Changes to a minibinder against a bacterial transglycosylase

The target is a bacterial transglycosylase, or possibly one domain of it.

Target sequence: MKVTCDGCNKAFDPTNKMLIEHRMQGDLIEVYFNCPICKKKHHVCWHNSETKNLQKLIHKAENAKDGEKVAEYRDKLKTAMDKLNNRT

Starting binder: MSEIEILFLAIMAIRMQARKSGDKGLMDSADVPLDYILSSPKRKRELREYLRYMARTDPEDFYFIKNYAKNSNSSALKEILEILEEVEKEQ

Backbone model:
Amino acid sequence: MKVTCDGCNKAFDPTNKMLIEHRMQGDLIEVYFNCPICKKKHHVCWHNSETKNLQKLIHKAENAKDGEKVAEYRDKLKTAMDKLNNRT
Amino acid sequence: MSEIEILFLAIMAIRMQARKSGDKGLMDSADVPLDYILSSPKRKRELREYLRYMARTDPEDFYFIKNYAKNSNSSALKEILEILEEVEKEQ
């Protein structure tokens, strides 16, 4: 599946190593990838210890087939992601 | 192409490659950006609009992504599947 970069207008095949997590100051992680052709940085989202922990809890609940816990933790995750990623 | 379009396609392709290579850690990491999209009504609407466009312009990719989501145990992909199914019904 090819993706077109809006920086160079060229298509590329994403690889599993393109997704980068970079720990910033404090409790903040930037998730991004770079175009393999023009090297334009594509910021994806912010992540932190709270959202990481919620993802772990979701994964555990998925493996236990506990649908109520999955729904509960996904609700909390969405609130935390939205709050983290919509700051000015 | 909107920012959501580039992000969604790139993340799905990365996740599919990670599953193929057995890299569970990367599969889990790829769910982070999916939940970023799903956490906002605005980003969900943008994704839905992109998926409508894909269903018209590149139905092979649309159904490939839908089939991948259908065969996954990820709750993020189950929510993506719901959106794909809503778009499919509109066609």

Every complex described here is a model, and every outcome is predicted from it rather than measured.

The first variant combines p.Asp35Leu, p.Arg43Met, p.Ile65Leu and p.Glu79Thr. On the target, Asp35 pairs with Arg74 and hydrogen-bonds to Gln55, Arg43 engages Asp82 and Asn86, Ile65 touches Met1, and Glu79 pairs with Arg74 and Lys78. The modelled interface deteriorates sharply, and the starting design remains the template. Leu65 still reaches Met1, but those salt bridges and hydrogen bonds are gone. Stripping partners from a charged target surface is the likely cost, though no single change can be blamed.

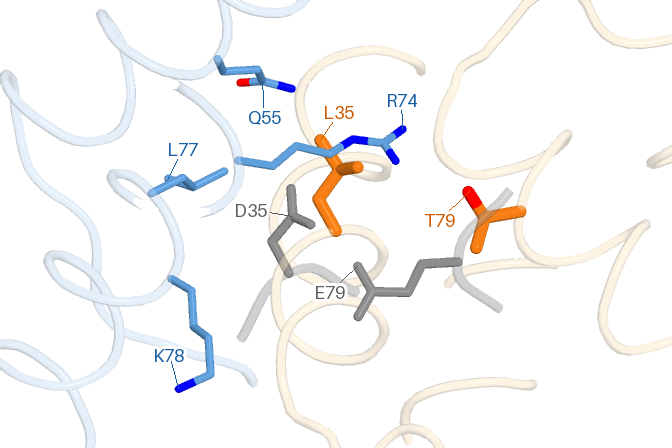
p.Asp35Leu and p.Glu79Thr near Gln55, Arg74 and Lys78, with old side chains gray, new ones orange and target residues blue. Dashes in these pictures mark polar contacts in a single prediction; some don't hold up in repeat predictions, and the text doesn't count them.

Next comes p.Leu7Asn, in the binder's first helix, where leucine rests against the target's strand residue Val44. The predicted effect is positive, and Asn7 enters the template. It keeps the Val44 contact and adds a hydrogen bond to the backbone of target His43. An amide of about leucine's size probably suits this spot because it can satisfy an exposed backbone group.

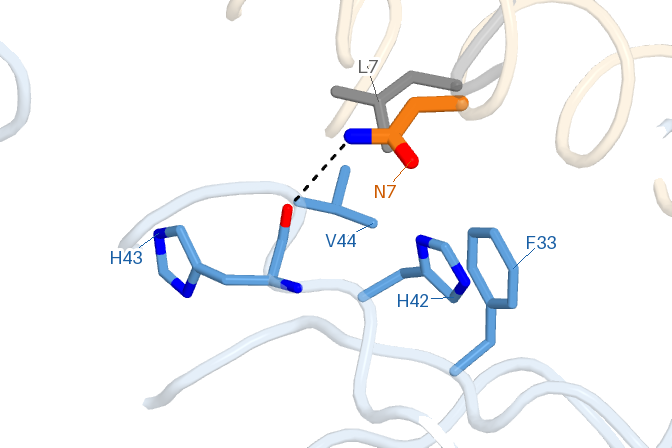
p.Leu7Asn beside target His43 and Val44.

A turn along that helix, p.Ala10Gln replaces a methyl group lying against target Phe33. The calculation disfavors it. Gln10 reaches the target's Pro14 and Met18 and bonds to the Thr15 backbone, but binder Asn7 and Gln17 each lose a backbone partner. The longer side chain seems to win its contacts at its neighbors' expense.

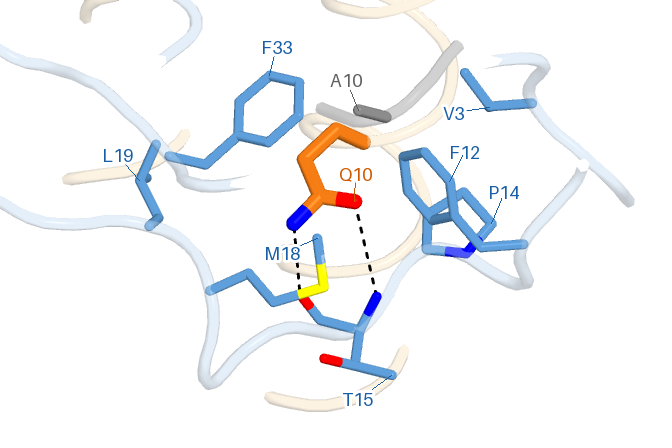
p.Ala10Gln among target Pro14, Thr15, Met18 and Phe33.

In the second helix, p.Pro33Met alters another residue touching target Val44. This is predicted to destabilize the complex considerably. Methionine adds contacts with the target's Leu19 and Val31, while binder Asp35 loses its bond to Gln55. The contacts hardly explain so large a penalty; proline's compact ring may help set the local helix geometry.

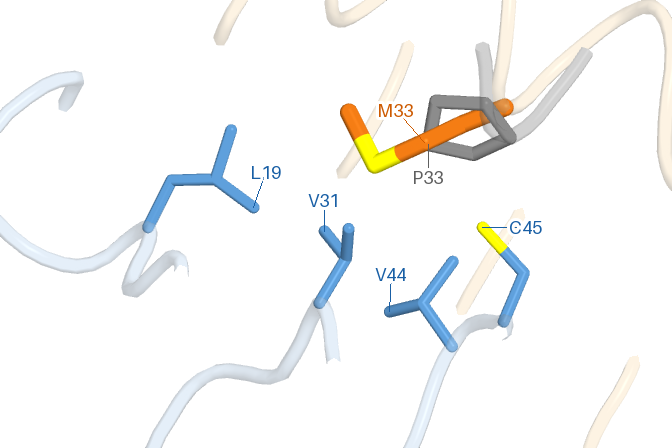
p.Pro33Met near target Leu19, Val31 and Val44.

The pair p.Leu38Trp and p.Ala76Asp involves peripheral residues, both grazing target Arg74, with Leu38 also near Lys78. The predicted effect is strongly negative. Trp38 finds no steady partner and Asp76 forms no salt bridge, while binder Val32 and Pro33 lose their original contacts. Either change may disturb how the binder's helices sit together.

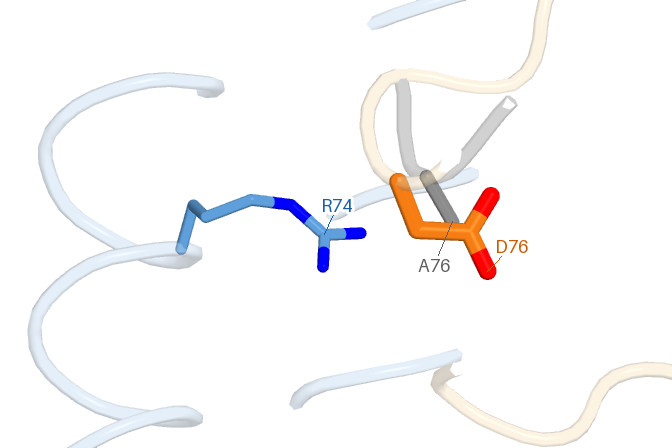
p.Ala76Asp beside target Arg74.

Another variant carries p.Ala13Ser, p.Leu26Phe, p.Asp35Tyr and p.Leu38Met. Ala13 touches target Pro14, Leu26 lies against Asn16 and Leu19, Asp35 engages Gln55, Arg74 and Leu77, and Leu38 skirts Arg74 and Lys78. The modelled interface deteriorates badly. Phe26 trades Leu19 for Lys17, and Tyr35 lies along Ile58, Arg74 and Leu77 without a charge to offer. Binder Ser75 also loses Arg74. Leaving that arginine short of partners is plausibly part of the cost.

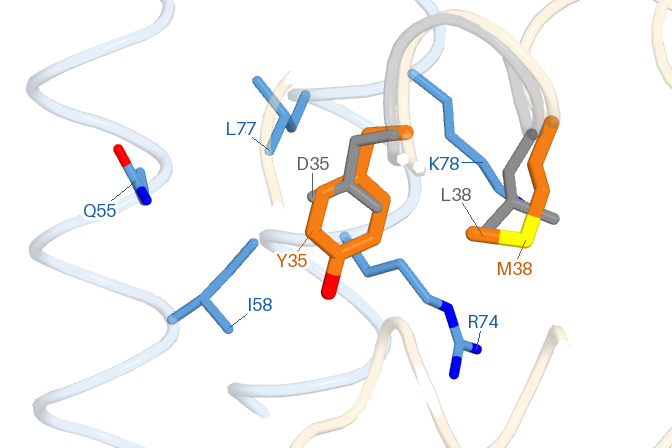
p.Asp35Tyr and p.Leu38Met near target Ile58, Arg74, Leu77 and Lys78.

With p.Asp31Glu, an acid that only brushes the target's Gln55 and His59 grows by a methylene. The change is expected to hurt. The extra reach brings its carboxylate close to target Glu62, so repulsion is the likely reason.

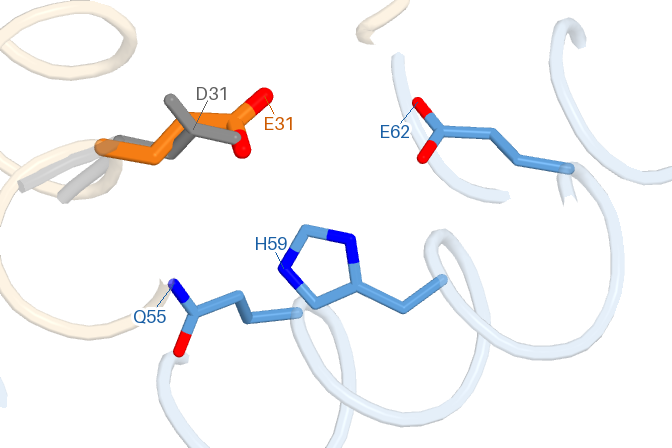
p.Asp31Glu near target Gln55, His59 and Glu62.

Then p.Asp28Met and p.Leu38Glu are tried together, where Asp28 touches target His59 and Leu38 lies at the fringe of Arg74 and Lys78. The prediction is essentially unchanged, and neither is kept. Glu38 gains a salt bridge to Arg74, while Met28 gives up His59 and only grazes Gln55. Gain and loss may cancel.

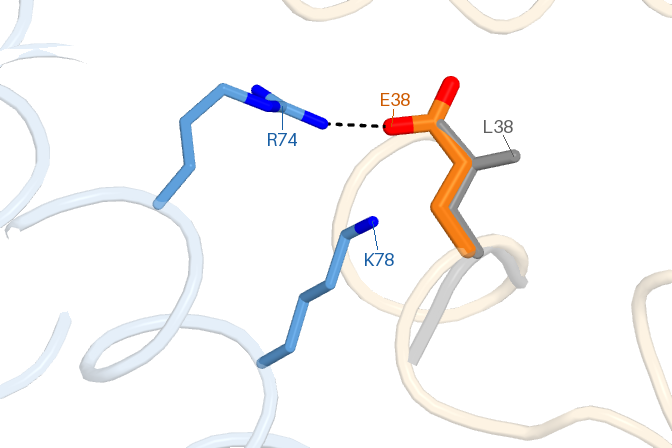
p.Leu38Glu beside target Arg74 and Lys78.

On its own, p.Leu26Phe puts a ring where leucine meets the target's Asn16 and Leu19. It is disfavored by the calculation. Phenylalanine gains no new partner, and binder Gln17 loses its bond to the backbone of target Pro14. The added bulk may nudge that loop out of position.

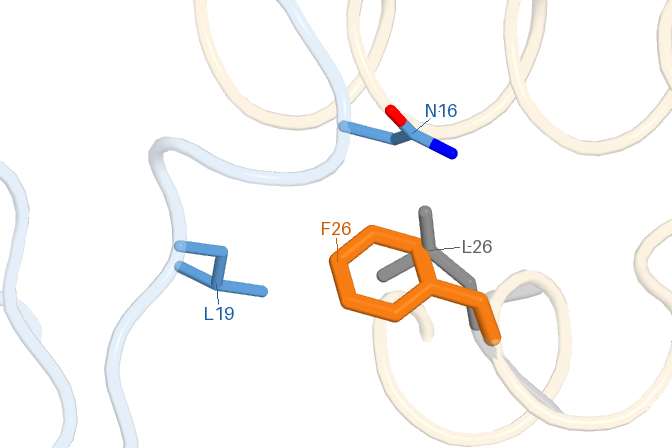
p.Leu26Phe against target Asn16 and Leu19.

The adjacent changes p.Asp31Thr and p.Val32Met replace a marginal neighbor of target Gln55 and His59 and a valine touching His47 and Gln55. Together they are predicted to stabilize the complex, and both join the template. Thr31 stays marginal, whereas Met32 extends to the target's Thr51 and Met81. Binder Asp28 gains a backbone bond to Gln55 as Asp35 loses its own bond there. A flexible hydrophobic side chain filling the space between target helices is an attractive explanation, although the pair is not separated.

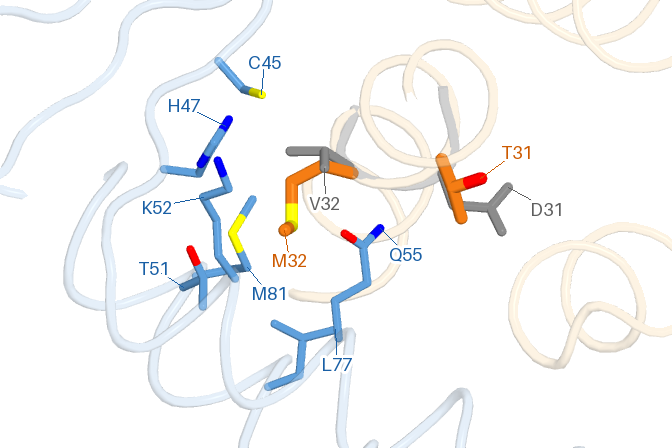
p.Val32Met and p.Asp31Thr near target His47, Thr51, Gln55 and Met81.

Back in the first helix, p.Leu9Ile and p.Ala10Arg alter residues touching the target's Met1 and Val3, and its Phe33, respectively. The calculation strongly disfavors the pair. Ile9 exchanges Val3 for Pro14, Arg10 finds no salt bridge, and binder Asn7 loses its bond to His43. The echo of Gln10 suggests that position 10 has little room, though Ile9 may contribute.

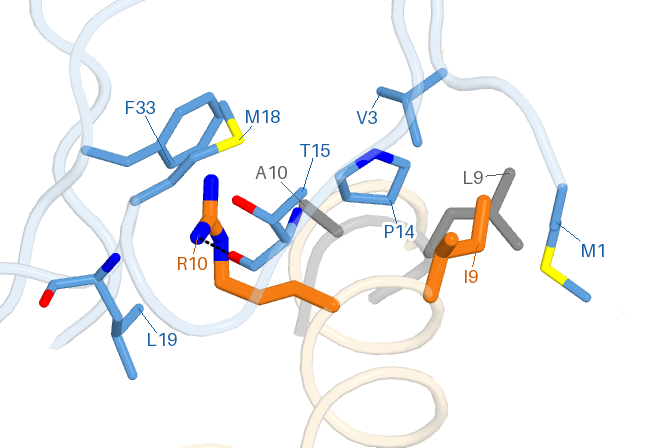
p.Ala10Arg and p.Leu9Ile near target Met1, Val3, Pro14 and Phe33.

A broader variant brings p.Asn7Arg, p.Ala13Phe, p.Asp35Glu and p.Ser39Phe. On the target, Asn7 holds His43 and Val44, Ala13 touches Pro14, Asp35 meets Arg74 and Leu77, and Ser39 sits against Lys78 and Asp82. The predicted effect is heavily negative. The binder shifts on the target: Arg7 and Phe13 lose their predecessors' contacts and Phe39 leaves Asp82, although Glu35 preserves the salt bridge. Large side chains at closely fitted positions probably force the move.

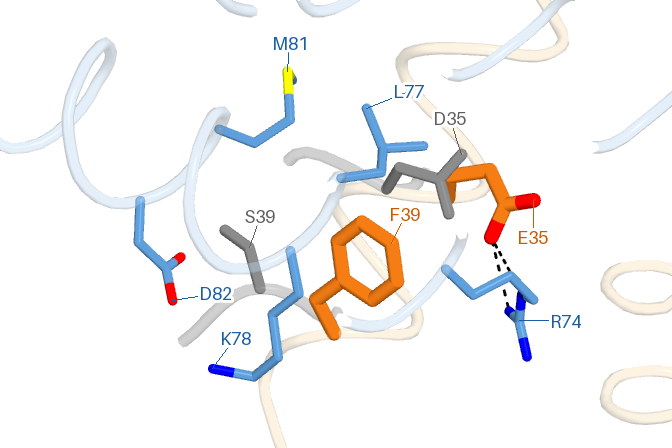
p.Ser39Phe and p.Asp35Glu near target Arg74, Leu77, Lys78 and Asp82.

In p.Ser2Asn with p.Leu26Thr, the serine has no steady target contact, while the leucine touches Asn16 and Leu19. The modelled interface holds about level, and the template stands. Asn2 stays unengaged; Thr26 loses Leu19, but binder Asp23 gains a hydrogen bond to target Asn16, perhaps compensating. Position 26 appears to tolerate shrinking better than enlargement.

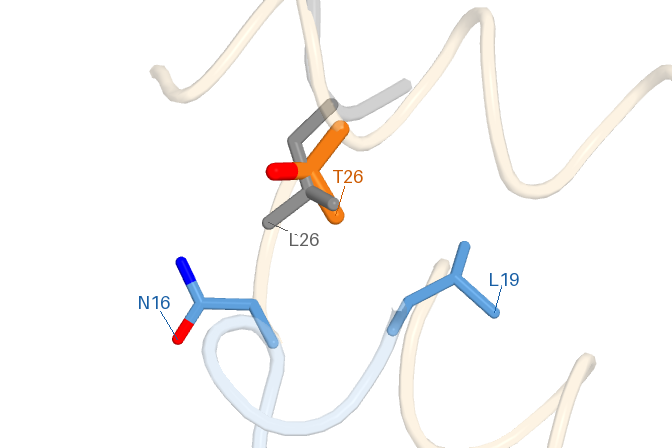
p.Leu26Thr beside target Asn16 and Leu19.

The change p.Ser29Thr adds a methyl group to a serine hydrogen-bonded to target Glu21. The predicted effect is neutral, so serine stays. Threonine keeps the bond and also touches target Leu19, apparently too small an addition to matter.

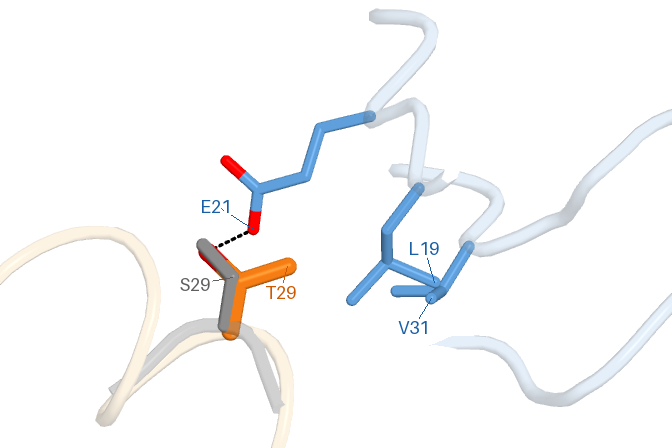
p.Ser29Thr near target Leu19 and Glu21.

Next, p.Ser21Ala, p.Thr31Asp, p.Leu34Phe and p.Leu47Ile are combined. Ser21 and Thr31 lightly brush target Asn16 and Gln55, respectively, and neither leucine has a steady target contact. The modelled interface improves, and this becomes the template, with aspartate restored at position 31. The new residues are no more engaged than the old, but binder Ala10 gains target Val3, Met12 gains Met1, and Gln17 swaps a backbone bond to Asn16 for simple contact. The contacts give no clear explanation; better packing within the binder is one possibility.

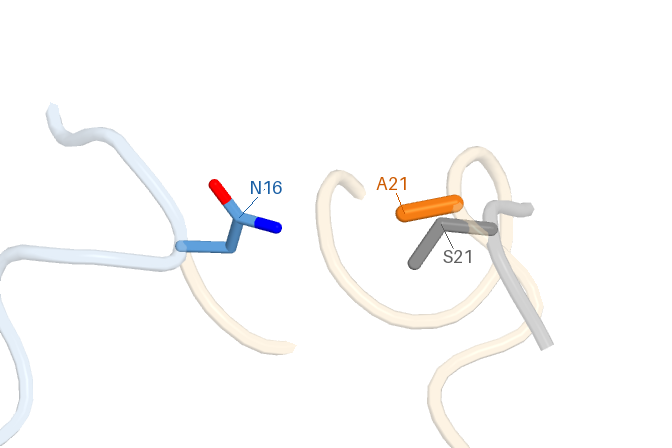
p.Ser21Ala beside target Asn16.

On this background, p.Ser29Thr returns with p.Ile80Val. Ser29 bonds to target Glu21, and Ile80 has no steady target partner. The calculation sees little difference, and neither is adopted. Val80 remains unengaged, while Thr29 touches the target's Leu19, Glu21 and Val31 but lacks the hydrogen bond. Extra packing may offset that loss.

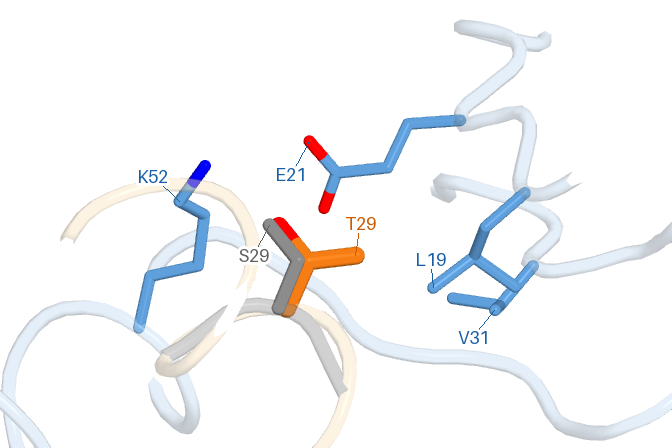
p.Ser29Thr among target Leu19, Glu21 and Val31.

A further variant joins p.Ile14Ser, p.Pro33Val, p.Tyr36Val and p.Ser39Tyr. On the target, Ile14 touches Asn16 and Leu19, Pro33 meets Val44 and Cys45, Tyr36 spans Cys45 and Asn85, and Ser39 adjoins Lys78 and Asp82. The set is expected to hurt a great deal. Ser14 trades its packing for a bond to the Thr15 backbone, Val33 loses Cys45, and Val36 touches Met81 in place of Asn85. Tyr39 keeps serine's partners, but binder Arg43 loses its salt bridge to Asp82. Thinner packing and crowding near that bridge could both contribute.

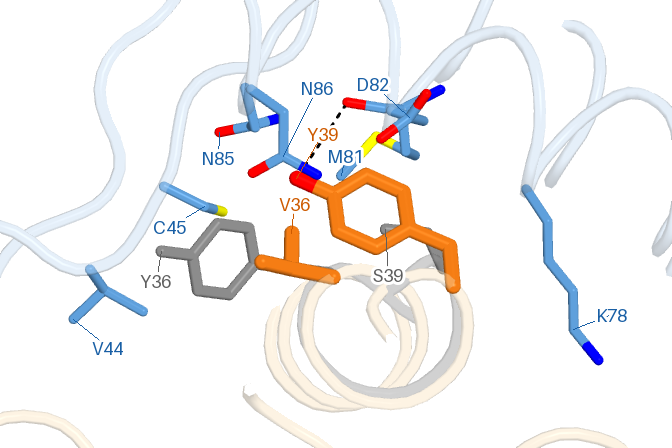
p.Ser39Tyr and p.Tyr36Val near target Cys45, Lys78, Met81, Asp82 and Asn85.

The best design overall therefore carries p.Leu7Asn, p.Ser21Ala, p.Val32Met, p.Leu34Phe and p.Leu47Ile. The calculation favors it by a wide margin over the start, and its interface is modelled with confidence.

Final binder: MSEIEINFLAIMAIRMQARKAGDKGLMDSADMPFDYILSSPKRKREIREYLRYMARTDPEDFYFIKNYAKNSNSSALKEILEILEEVEKEQ

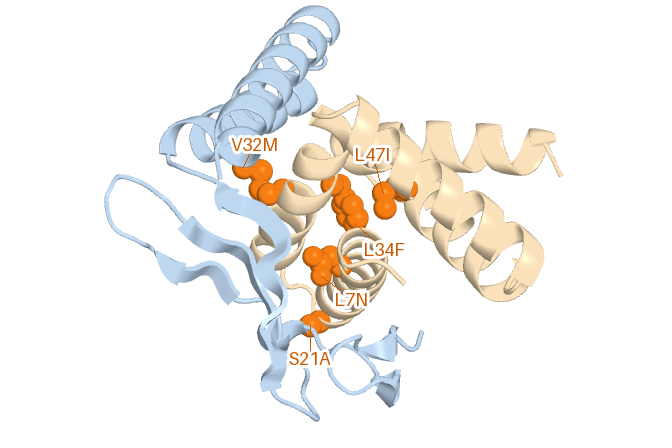
The whole final complex, with the target pale blue, the binder pale orange and side chains that differ from the start as orange spheres.

Against the target's strands and loops, the predictions favor a close fit from the binder: an amide at position 7 for the His43 backbone, alanine at 10 against Phe33, and proline at 33 against Val44. The best design also keeps a small residue at 13, aliphatic side chains at 9, 14 and 26, a hydroxyl at 29 for Glu21, and tyrosine at 36 across Cys45 and Asn85.

Along the target's helices, they favor methionine at binder position 32 beside His47 and Thr51, and complementary charges: acids at 35 and 79 for Arg74 and Lys78, and arginine at 43 for Asp82, with Ser75 bonding to Glu62 and Arg74. Much of this evidence comes from combined changes. The predictions argue against removing those charges, extending the acid at 31 toward target Glu62, or adding bulk at 10, 26 and 33, and probably at 13 and 39, even when the larger side chain makes new contacts.